Notebook: a 63-residue minibinder on a heavy metal-responsive transcriptional regulator

The target is a heavy metal-responsive transcriptional regulator from Actinomycetota, and the site chosen on it poses a mixed chemical problem. Acidic and basic side chains sit close together, threonines and glutamines offer polar contacts, and the greasy surface is limited to a few tyrosines, a phenylalanine and some leucines. A binder has to match charge with charge while still finding something to pack against. Structures and binding changes alike come from a prediction model, and nothing here has been measured in the lab.

Target sequence: MTDMTVSELGRRTGTTADTIRYYQRIGLLPDVARSPAGYRLFTDSDVERLAFIKRAQRFGLQLDQISELLGVRDRGLCPCGHTRELLTGRLEELDEQLESLSRLRADIEHLLQGDSPSEADDAWPCGSGLIEIGARPKGGRK

Starting binder sequence: SEEFERLFRRKFRENRSFFAQFFGFSEDEDDDDDDDKIAAAFNLFLNDAPPDQRVKGLRFLLQ

Co-folded model of the target and the binder:
Amino acid sequence: MTDMTVSELGRRTGTTADTIRYYQRIGLLPDVARSPAGYRLFTDSDVERLAFIKRAQRFGLQLDQISELLGVRDRGLCPCGHTRELLTGRLEELDEQLESLSRLRADIEHLLQGDSPSEADDAWPCGSGLIEIGARPKGGRK
Amino acid sequence: SEEFERLFRRKFRENRSFFAQFFGFSEDEDDDDDDDKIAAAFNLFLNDAPPDQRVKGLRFLLQ
Repeated sequence: MTDMTVSELGRRTGTTADTIRYYQRIGLLPDVARSPAGYRLFTDSDVERLAFIKRAQRFGLQLDQISELLGVRDRGLCPCGHTRELLTGRLEELDEQLESLSRLRADIEHLLQGDSPSEADDAWPCGSGLIEIGARPKGGRK
Repeated sequence: SEEFERLFRRKFRENRSFFAQFFGFSEDEDDDDDDDKIAAAFNLFLNDAPPDQRVKGLRFLLQ
């Protein structure tokens, strides 16, 4: 077991001291022992707890949701079912975004093909009376 | 950049409800522009938010 300062904890976890202080204030991290000089002393348990928090955040879970999961873990239980529910919701959110991106991609692809009758209605970007630079003359191929 | 951090801090203060929902903070009216809270939110946004949430936040910041 190795004690470390907040600066060293932050370096090891990729977390700023301001973030660590805030997490302690809201109870996401426990209060810790202090050195005789008054600065906080963290342990490898705090590293593991921050790694759990950061992983949940990278999946897009919010701080109040993470607090609930940590509360279950603090009681010695696995928050497995609730975690699954939260991650399922994140998948639904991600699927909506993927669908939106897929539609955009399809719209651009369709525009670049340029052969749909419905595209003539708005004529973007050229307008119906304009001619593309480099467009073939009518009947020129024959 | 310091310019982007200043924008984030301003938008956070102007739109506390959005950012409370975005990050899952408690909406405590007595919490008065807590600089530690905003600094934590900024670092979470830069370092830990997944790409989809980062894009959503950027769209909000730049509107």

The first mutant carries two mutations, glycine 24 to alanine and aspartate 52 to glycine. In the starting binder, loop residue Gly24 pairs backbone to backbone with the target's Asp64. Asp52, on helix 4, forms a salt bridge with the target's Arg90, hydrogen-bonds to Gln97 and packs against Leu94 and Gln97. Here's what the pair does to this binder: it lowers predicted affinity. No reliable placement emerges for either new residue. Glycine at 52 has no side chain to replace the lost charge, a likely cost, but the two mutations can't be separated here.

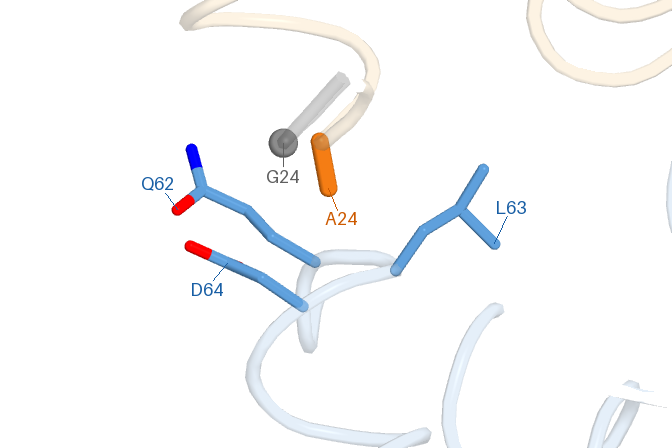
Glycine 24 to alanine, laid onto the earlier design's pose, with the old side chain in gray, the new one in orange and the target's Gln62, Leu63 and Asp64 in blue. Only one of the repeated predictions is pictured each time, with dashes for its possible hydrogen bonds; only those that persist from model to model count as bonds in the text.

The next mutant takes aspartate 52 to glutamate, keeping the negative charge but lengthening the side chain. The old residue is the one that bridges to the target's Arg90 and touches Leu94 and Gln97. The effect on predicted binding is negative, and the working design stays as it was. The model is unsure where Glu52 sits; the extra length probably disturbs a snug set of contacts.

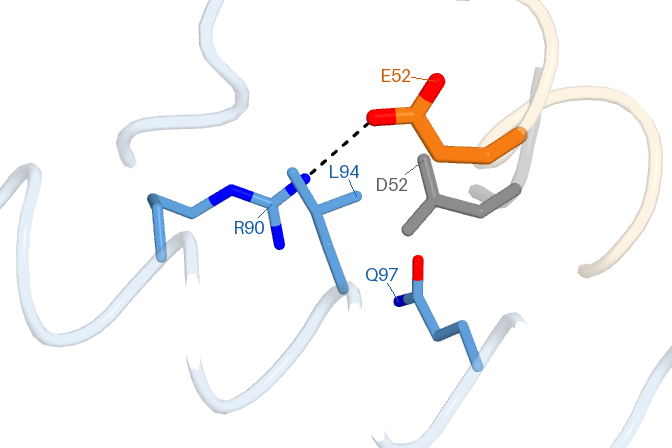
Aspartate 52 to glutamate, beside the target's Arg90, Leu94 and Gln97.

Next comes aspartate 48 to asparagine, on helix 3, where Asp48 forms a salt bridge with the target's Lys54. Carrying this mutation, the binder is impaired in predicted binding relative to the working design, which is kept. Asn48 has no dependable modelled contacts. It is close in size to aspartate but neutral, so the lost charge is the likely reason.

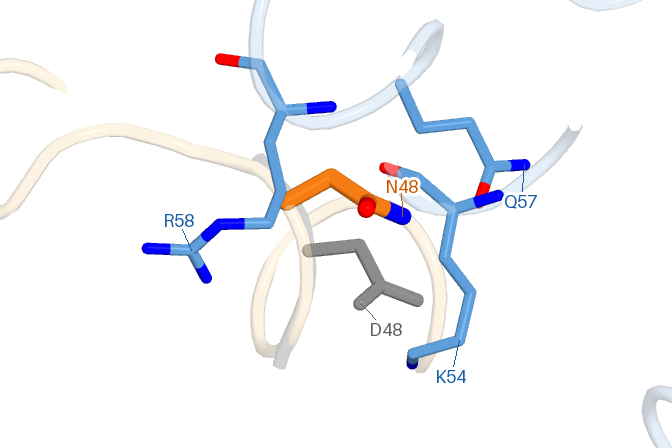
Aspartate 48 to asparagine, laid onto the earlier design's pose, near the target's Lys54, Gln57 and Arg58.

Alanine 40 to lysine changes a small helix 3 residue that rests against the target's Thr19 and Tyr22. Here's what it does to this binder: predicted affinity goes down, and the mutation is dropped. The position of Lys40 isn't resolved with confidence. A long side chain probably has trouble finding room where a methyl group sat.

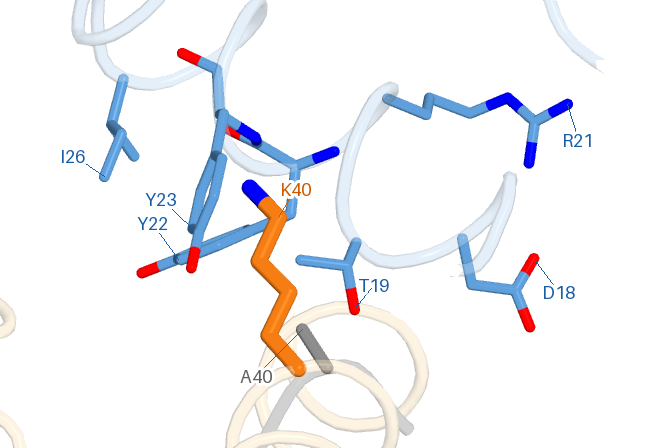
Alanine 40 to lysine, laid onto the earlier design's pose, with the target's Asp18, Thr19, Arg21, Tyr22, Tyr23 and Ile26.

Another mutant pairs lysine 37 to alanine with alanine 40 to phenylalanine. Lys37 packs on the target's Tyr22, and Ala40 on Thr19 and Tyr22. The effect of the pair on predicted binding is negative, so neither mutation is carried forward. The modelled contacts are too uncertain to read. Phenylalanine's bulk at 40 may be part of the trouble, though the loss of Lys37 could contribute as well.

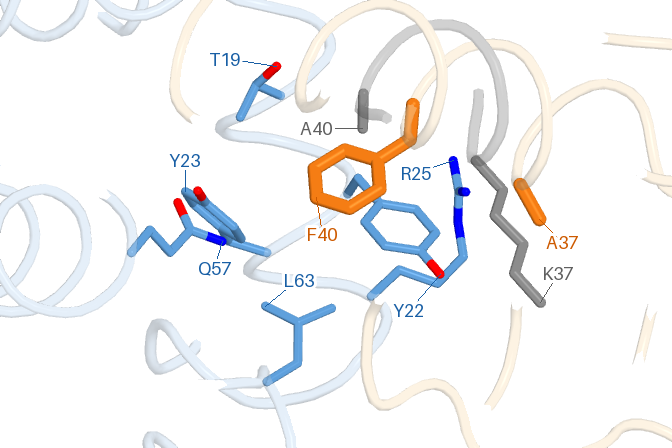
Alanine 40 to phenylalanine and lysine 37 to alanine, with the target's Thr19, Tyr22, Tyr23, Arg25, Gln57 and Leu63.

Alanine 40 to leucine tests a mid-sized greasy side chain on its own at the same place, again replacing contacts with the target's Thr19 and Tyr22. Carrying it, the binder is weaker by prediction than the working design, which remains in place. Leu40 has no trustworthy placement. Added size is the plausible cause, since leucine brings no charge.

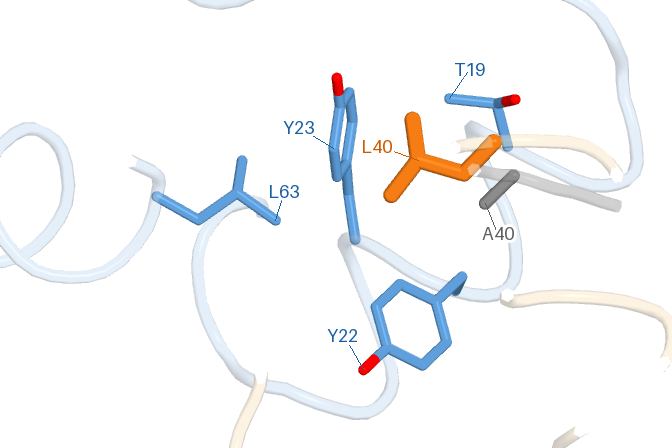
Alanine 40 to leucine, with the target's Thr19, Tyr22, Tyr23 and Leu63.

Two mutations arrive together next: phenylalanine 22 to tyrosine and leucine 44 to valine. Phe22, on helix 2, gives a backbone hydrogen bond to the target's Gln62; Leu44, on helix 3, packs on Gln57. Here's what the pair does to this binder: it lowers predicted affinity, and both are set aside. The model commits to no contacts for either residue. Valine is smaller than leucine and may reach less of the target, but the result can't be assigned to one mutation.

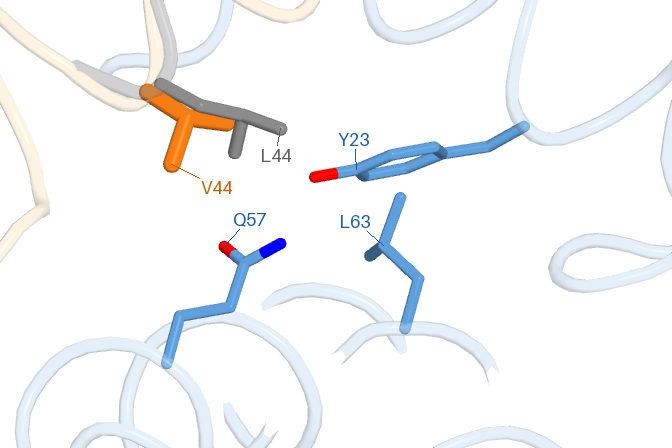
Leucine 44 to valine, laid onto the earlier design's pose, with the target's Tyr23, Gln57 and Leu63.

The following mutant combines glutamate 29 to aspartate with glutamine 53 to leucine. Glu29 has no steady contact with the target, while the side chain of Gln53 hydrogen-bonds to the backbone of the target's Gly60 and packs on it. The predicted effect on binding is negative, and the working design is unchanged. No firm contacts are modelled for the new residues. Leucine can't make the hydrogen bond that glutamine made, which is a likely factor, with a share from position 29 not excluded.

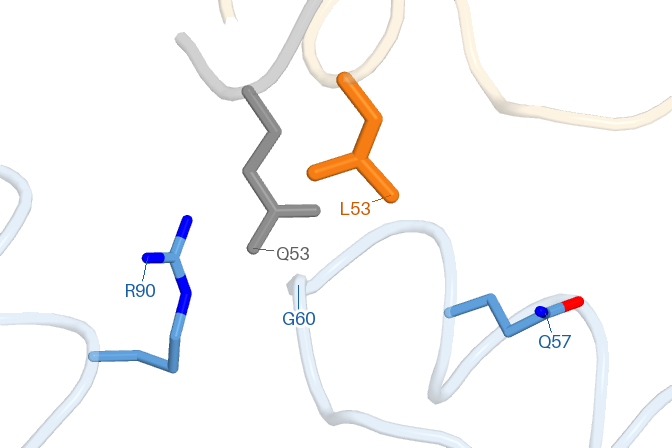
Glutamine 53 to leucine, near the target's Gln57, Gly60 and Arg90.

Leucine 44 to phenylalanine puts an aromatic ring where leucine packs on the target's Gln57. Carrying it, the binder is impaired in predicted binding, and leucine stays. The ring's location is left uncertain. It is probably too large for this spot.

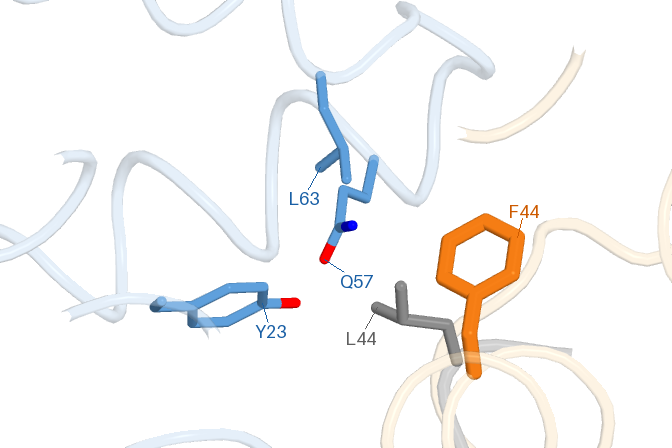
Leucine 44 to phenylalanine, with the target's Tyr23, Gln57 and Leu63.

Aspartate 36 to leucine removes a charge from helix 3, where Asp36 lies close to the target's Asp18, like charge near like. Here's what it does to this binder: it raises predicted affinity, and Leu36 joins the working design. The new side chain packs on the target's Asp18, Arg21 and Tyr22. Relief from the repulsion between two acids is the likely reason.

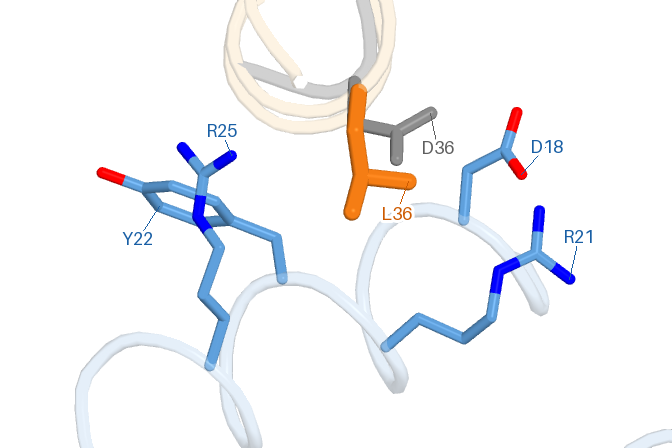
Aspartate 36 to leucine, with the target's Asp18, Arg21, Tyr22 and Arg25.

Leucine 36 to tyrosine then exchanges that leucine, with its contacts to the target's Asp18, Arg21 and Tyr22, for a larger aromatic residue. The effect on predicted binding is strongly negative, and Leu36 is retained. Tyr36 can't be placed with any certainty. Its greater bulk probably doesn't suit the space leucine fills.

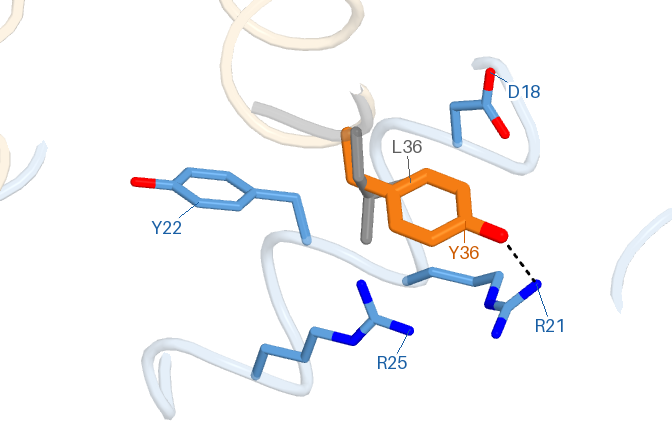
Leucine 36 to tyrosine, with the target's Asp18, Arg21, Tyr22 and Arg25.

Proline 50 to tyrosine alters a loop residue that packs on the target's Arg58 and Gly60. Carrying it, the binder is much weaker by prediction than the working design, where proline remains. The model gives no clear view of Tyr50. A compact residue has become a bulky one, and crowding is the simplest explanation.

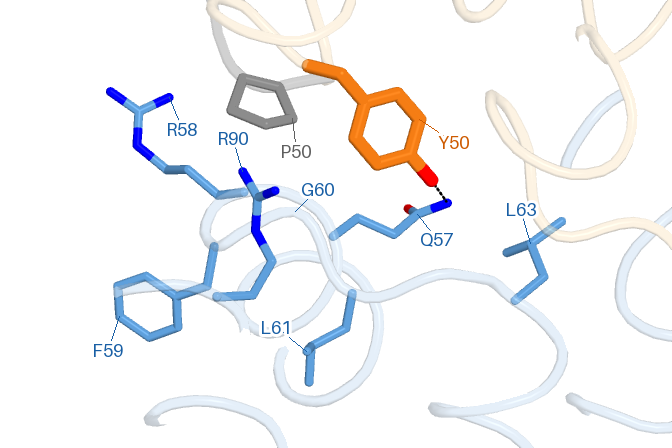
Proline 50 to tyrosine, with the target's Gln57, Arg58, Phe59, Gly60, Leu61, Leu63 and Arg90.

Asparagine 43 to aspartate swaps a neutral side chain for an acid of similar size. In the working design Asn43, on helix 3, packs on the target's Thr16 and hydrogen-bonds to Thr19. Here's what the mutation does to this binder: predicted affinity rises, and Asp43 is carried forward. It still packs on Thr16 and now hydrogen-bonds to both Thr16 and Thr19. The added polar contact probably accounts for the gain.

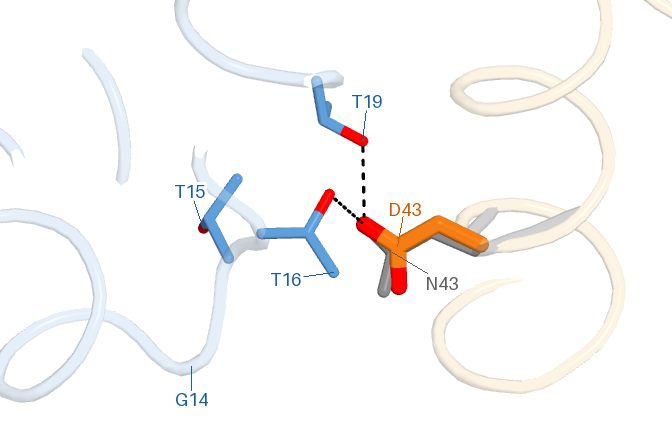
Asparagine 43 to aspartate, with the target's Gly14, Thr15, Thr16 and Thr19.

A double mutant takes proline 50 and aspartate 52 both to tryptophan. Pro50 packs on the target's Arg58 and Gly60. Asp52 bridges to Arg90, hydrogen-bonds to Gln97 and packs on Leu94, though it also lies near the like-charged Glu93. The effect on predicted binding is strongly negative, and both old residues stay. Neither tryptophan has a settled position. Two large neutral rings probably crowd the surface and give up the charge pairing, in shares that can't be divided.

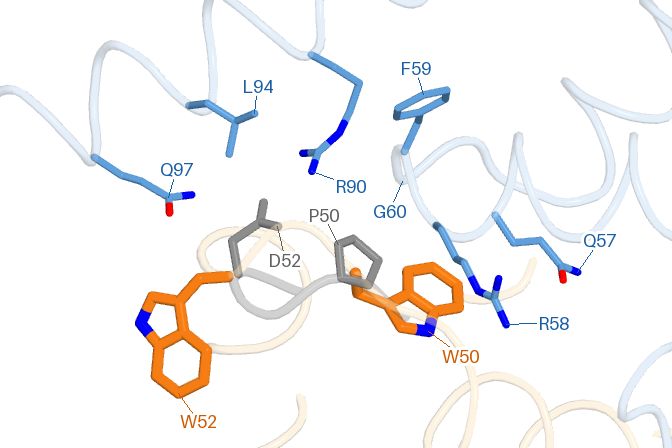
Aspartate 52 to tryptophan and proline 50 to tryptophan, laid onto the earlier design's pose, with the target's Gln57, Arg58, Phe59, Gly60, Arg90, Leu94 and Gln97.

Glycine 24 to arginine places a long basic side chain where the glycine pairs backbone to backbone with the target's Asp64. Carrying it, the binder is far worse in predicted binding, and Gly24 is kept. Arg24 preserves the backbone pairing and also packs on Asp64. Around it, however, the backbone hydrogen bonds from Phe22 to Gln62 and from Phe23 to Leu63 disappear, and Phe25 trades Tyr22 for Ile26 and Asp64. The lost backbone bonds likely outweigh the contact gained.

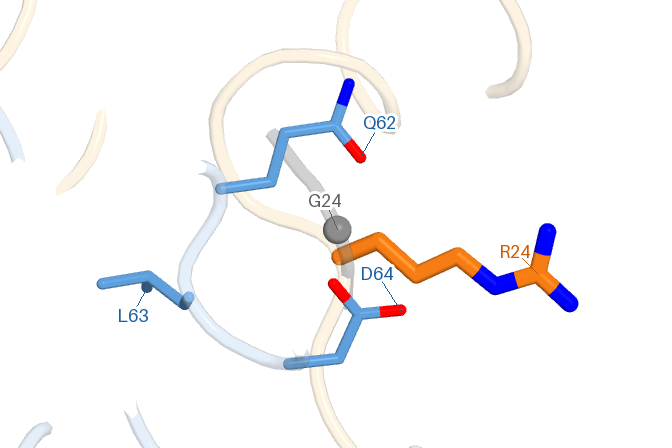
Glycine 24 to arginine, with the target's Gln62, Leu63 and Asp64.

Serine 26 to proline changes a loop residue with no steady target contact. Here's what it does to this binder: it leaves predicted affinity about unchanged, and serine is kept. Pro26 packs on the target's Ile26, while the binder's Leu44 loses its contact with Leu63. A small greasy gain and a small greasy loss may roughly cancel.

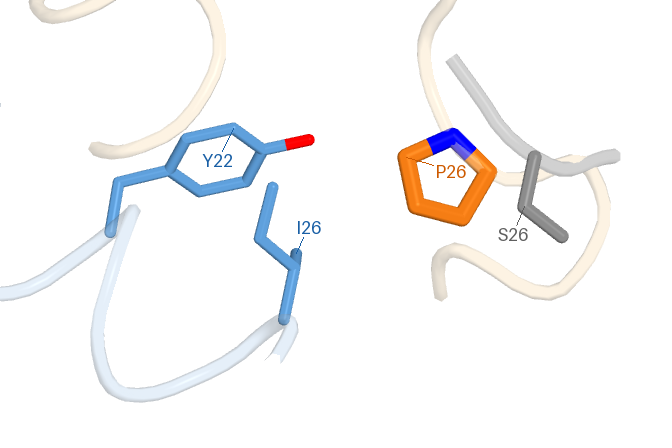
Serine 26 to proline, with the target's Tyr22 and Ile26.

Glutamine 21 to serine and leucine 44 to isoleucine are made together. Gln21 gives a backbone hydrogen bond to the target's Gln62, and Leu44 packs on Gln57 and Leu63. The effect of the pair on predicted binding is positive, and both mutations enter the working design. Ser21 keeps the backbone bond. Ile44 adds Tyr23 to its contacts, and the binder's Asp48 now packs on Gln57. The wider greasy contact of Ile44 may help, but no mutant tests either mutation alone.

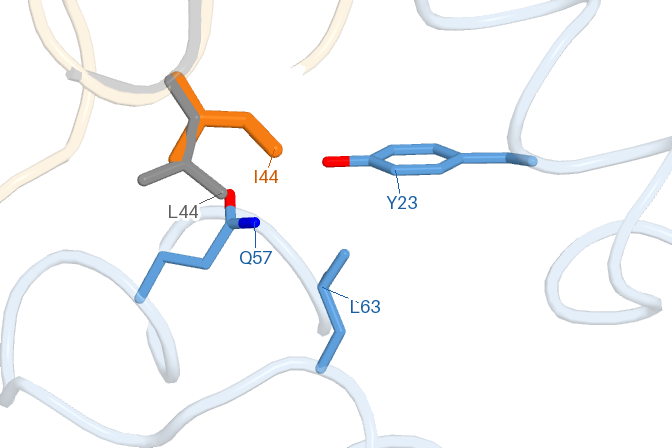
Leucine 44 to isoleucine, with the target's Tyr23, Gln57 and Leu63.

Phenylalanine 22 to glutamine replaces a large aromatic side chain with a polar one, at a position whose contact with the target is a backbone hydrogen bond to Gln62. Carrying it, the binder is impaired in predicted binding, and Phe22 stays. Gln22 makes the same backbone bond, so the listed contacts don't explain the loss.

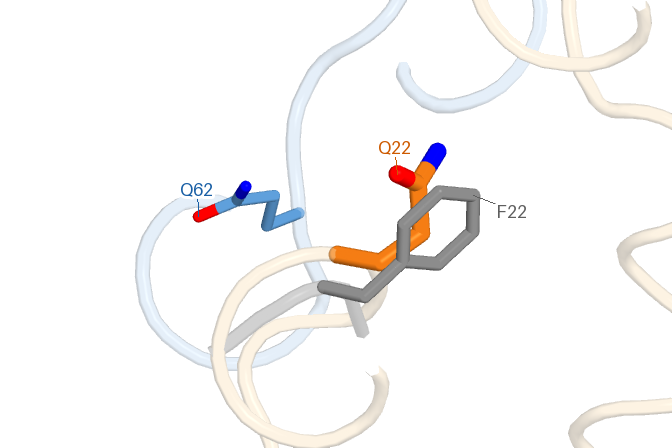
Phenylalanine 22 to glutamine, with the target's Gln62.

The best design overall is therefore the starting binder with Ser21, Leu36, Asp43 and Ile44, and its predicted improvement over the start is large.

Final binder sequence: SEEFERLFRRKFRENRSFFASFFGFSEDEDDDDDDLKIAAAFDIFLNDAPPDQRVKGLRFLLQ

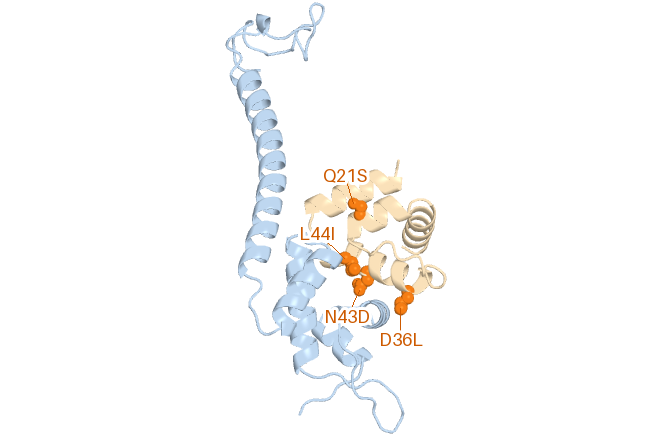
The whole final complex, with the target in pale blue, the binder in pale orange and the side chains that differ from the start as orange spheres.

What this target wants, as far as the predictions go, is acids placed opposite its basic and threonine-rich patches, with compact side chains between them. They favor aspartate at 52, facing Arg90 and Gln97: glutamate alone is worse, and glycine and tryptophan fail in company with other mutations. Aspartate is also favored at 48, facing Lys54 and Arg58, and at 43, facing Thr16 and Thr19. An acid at 36, near the target's own Asp18, is best avoided; leucine suits that place, and tyrosine does not.

Size matters as much as charge. Alanine is preferred at 40, against Thr19 and Tyr22, and proline at 50, against Arg58 and Gly60. At 44, phenylalanine is too much, while isoleucine looks promising on the evidence of a paired change. Glutamine at 53 appears worth keeping for its hydrogen bond to the backbone of Gly60, though its one replacement came with a second mutation.

Finally, the stretch from 21 to 24 meets Gln62, Leu63 and Asp64 through its backbone. The predictions favor glycine at 24 and phenylalanine at 22, the latter for reasons the contacts don't show, and they advise against side chains that disturb this pairing.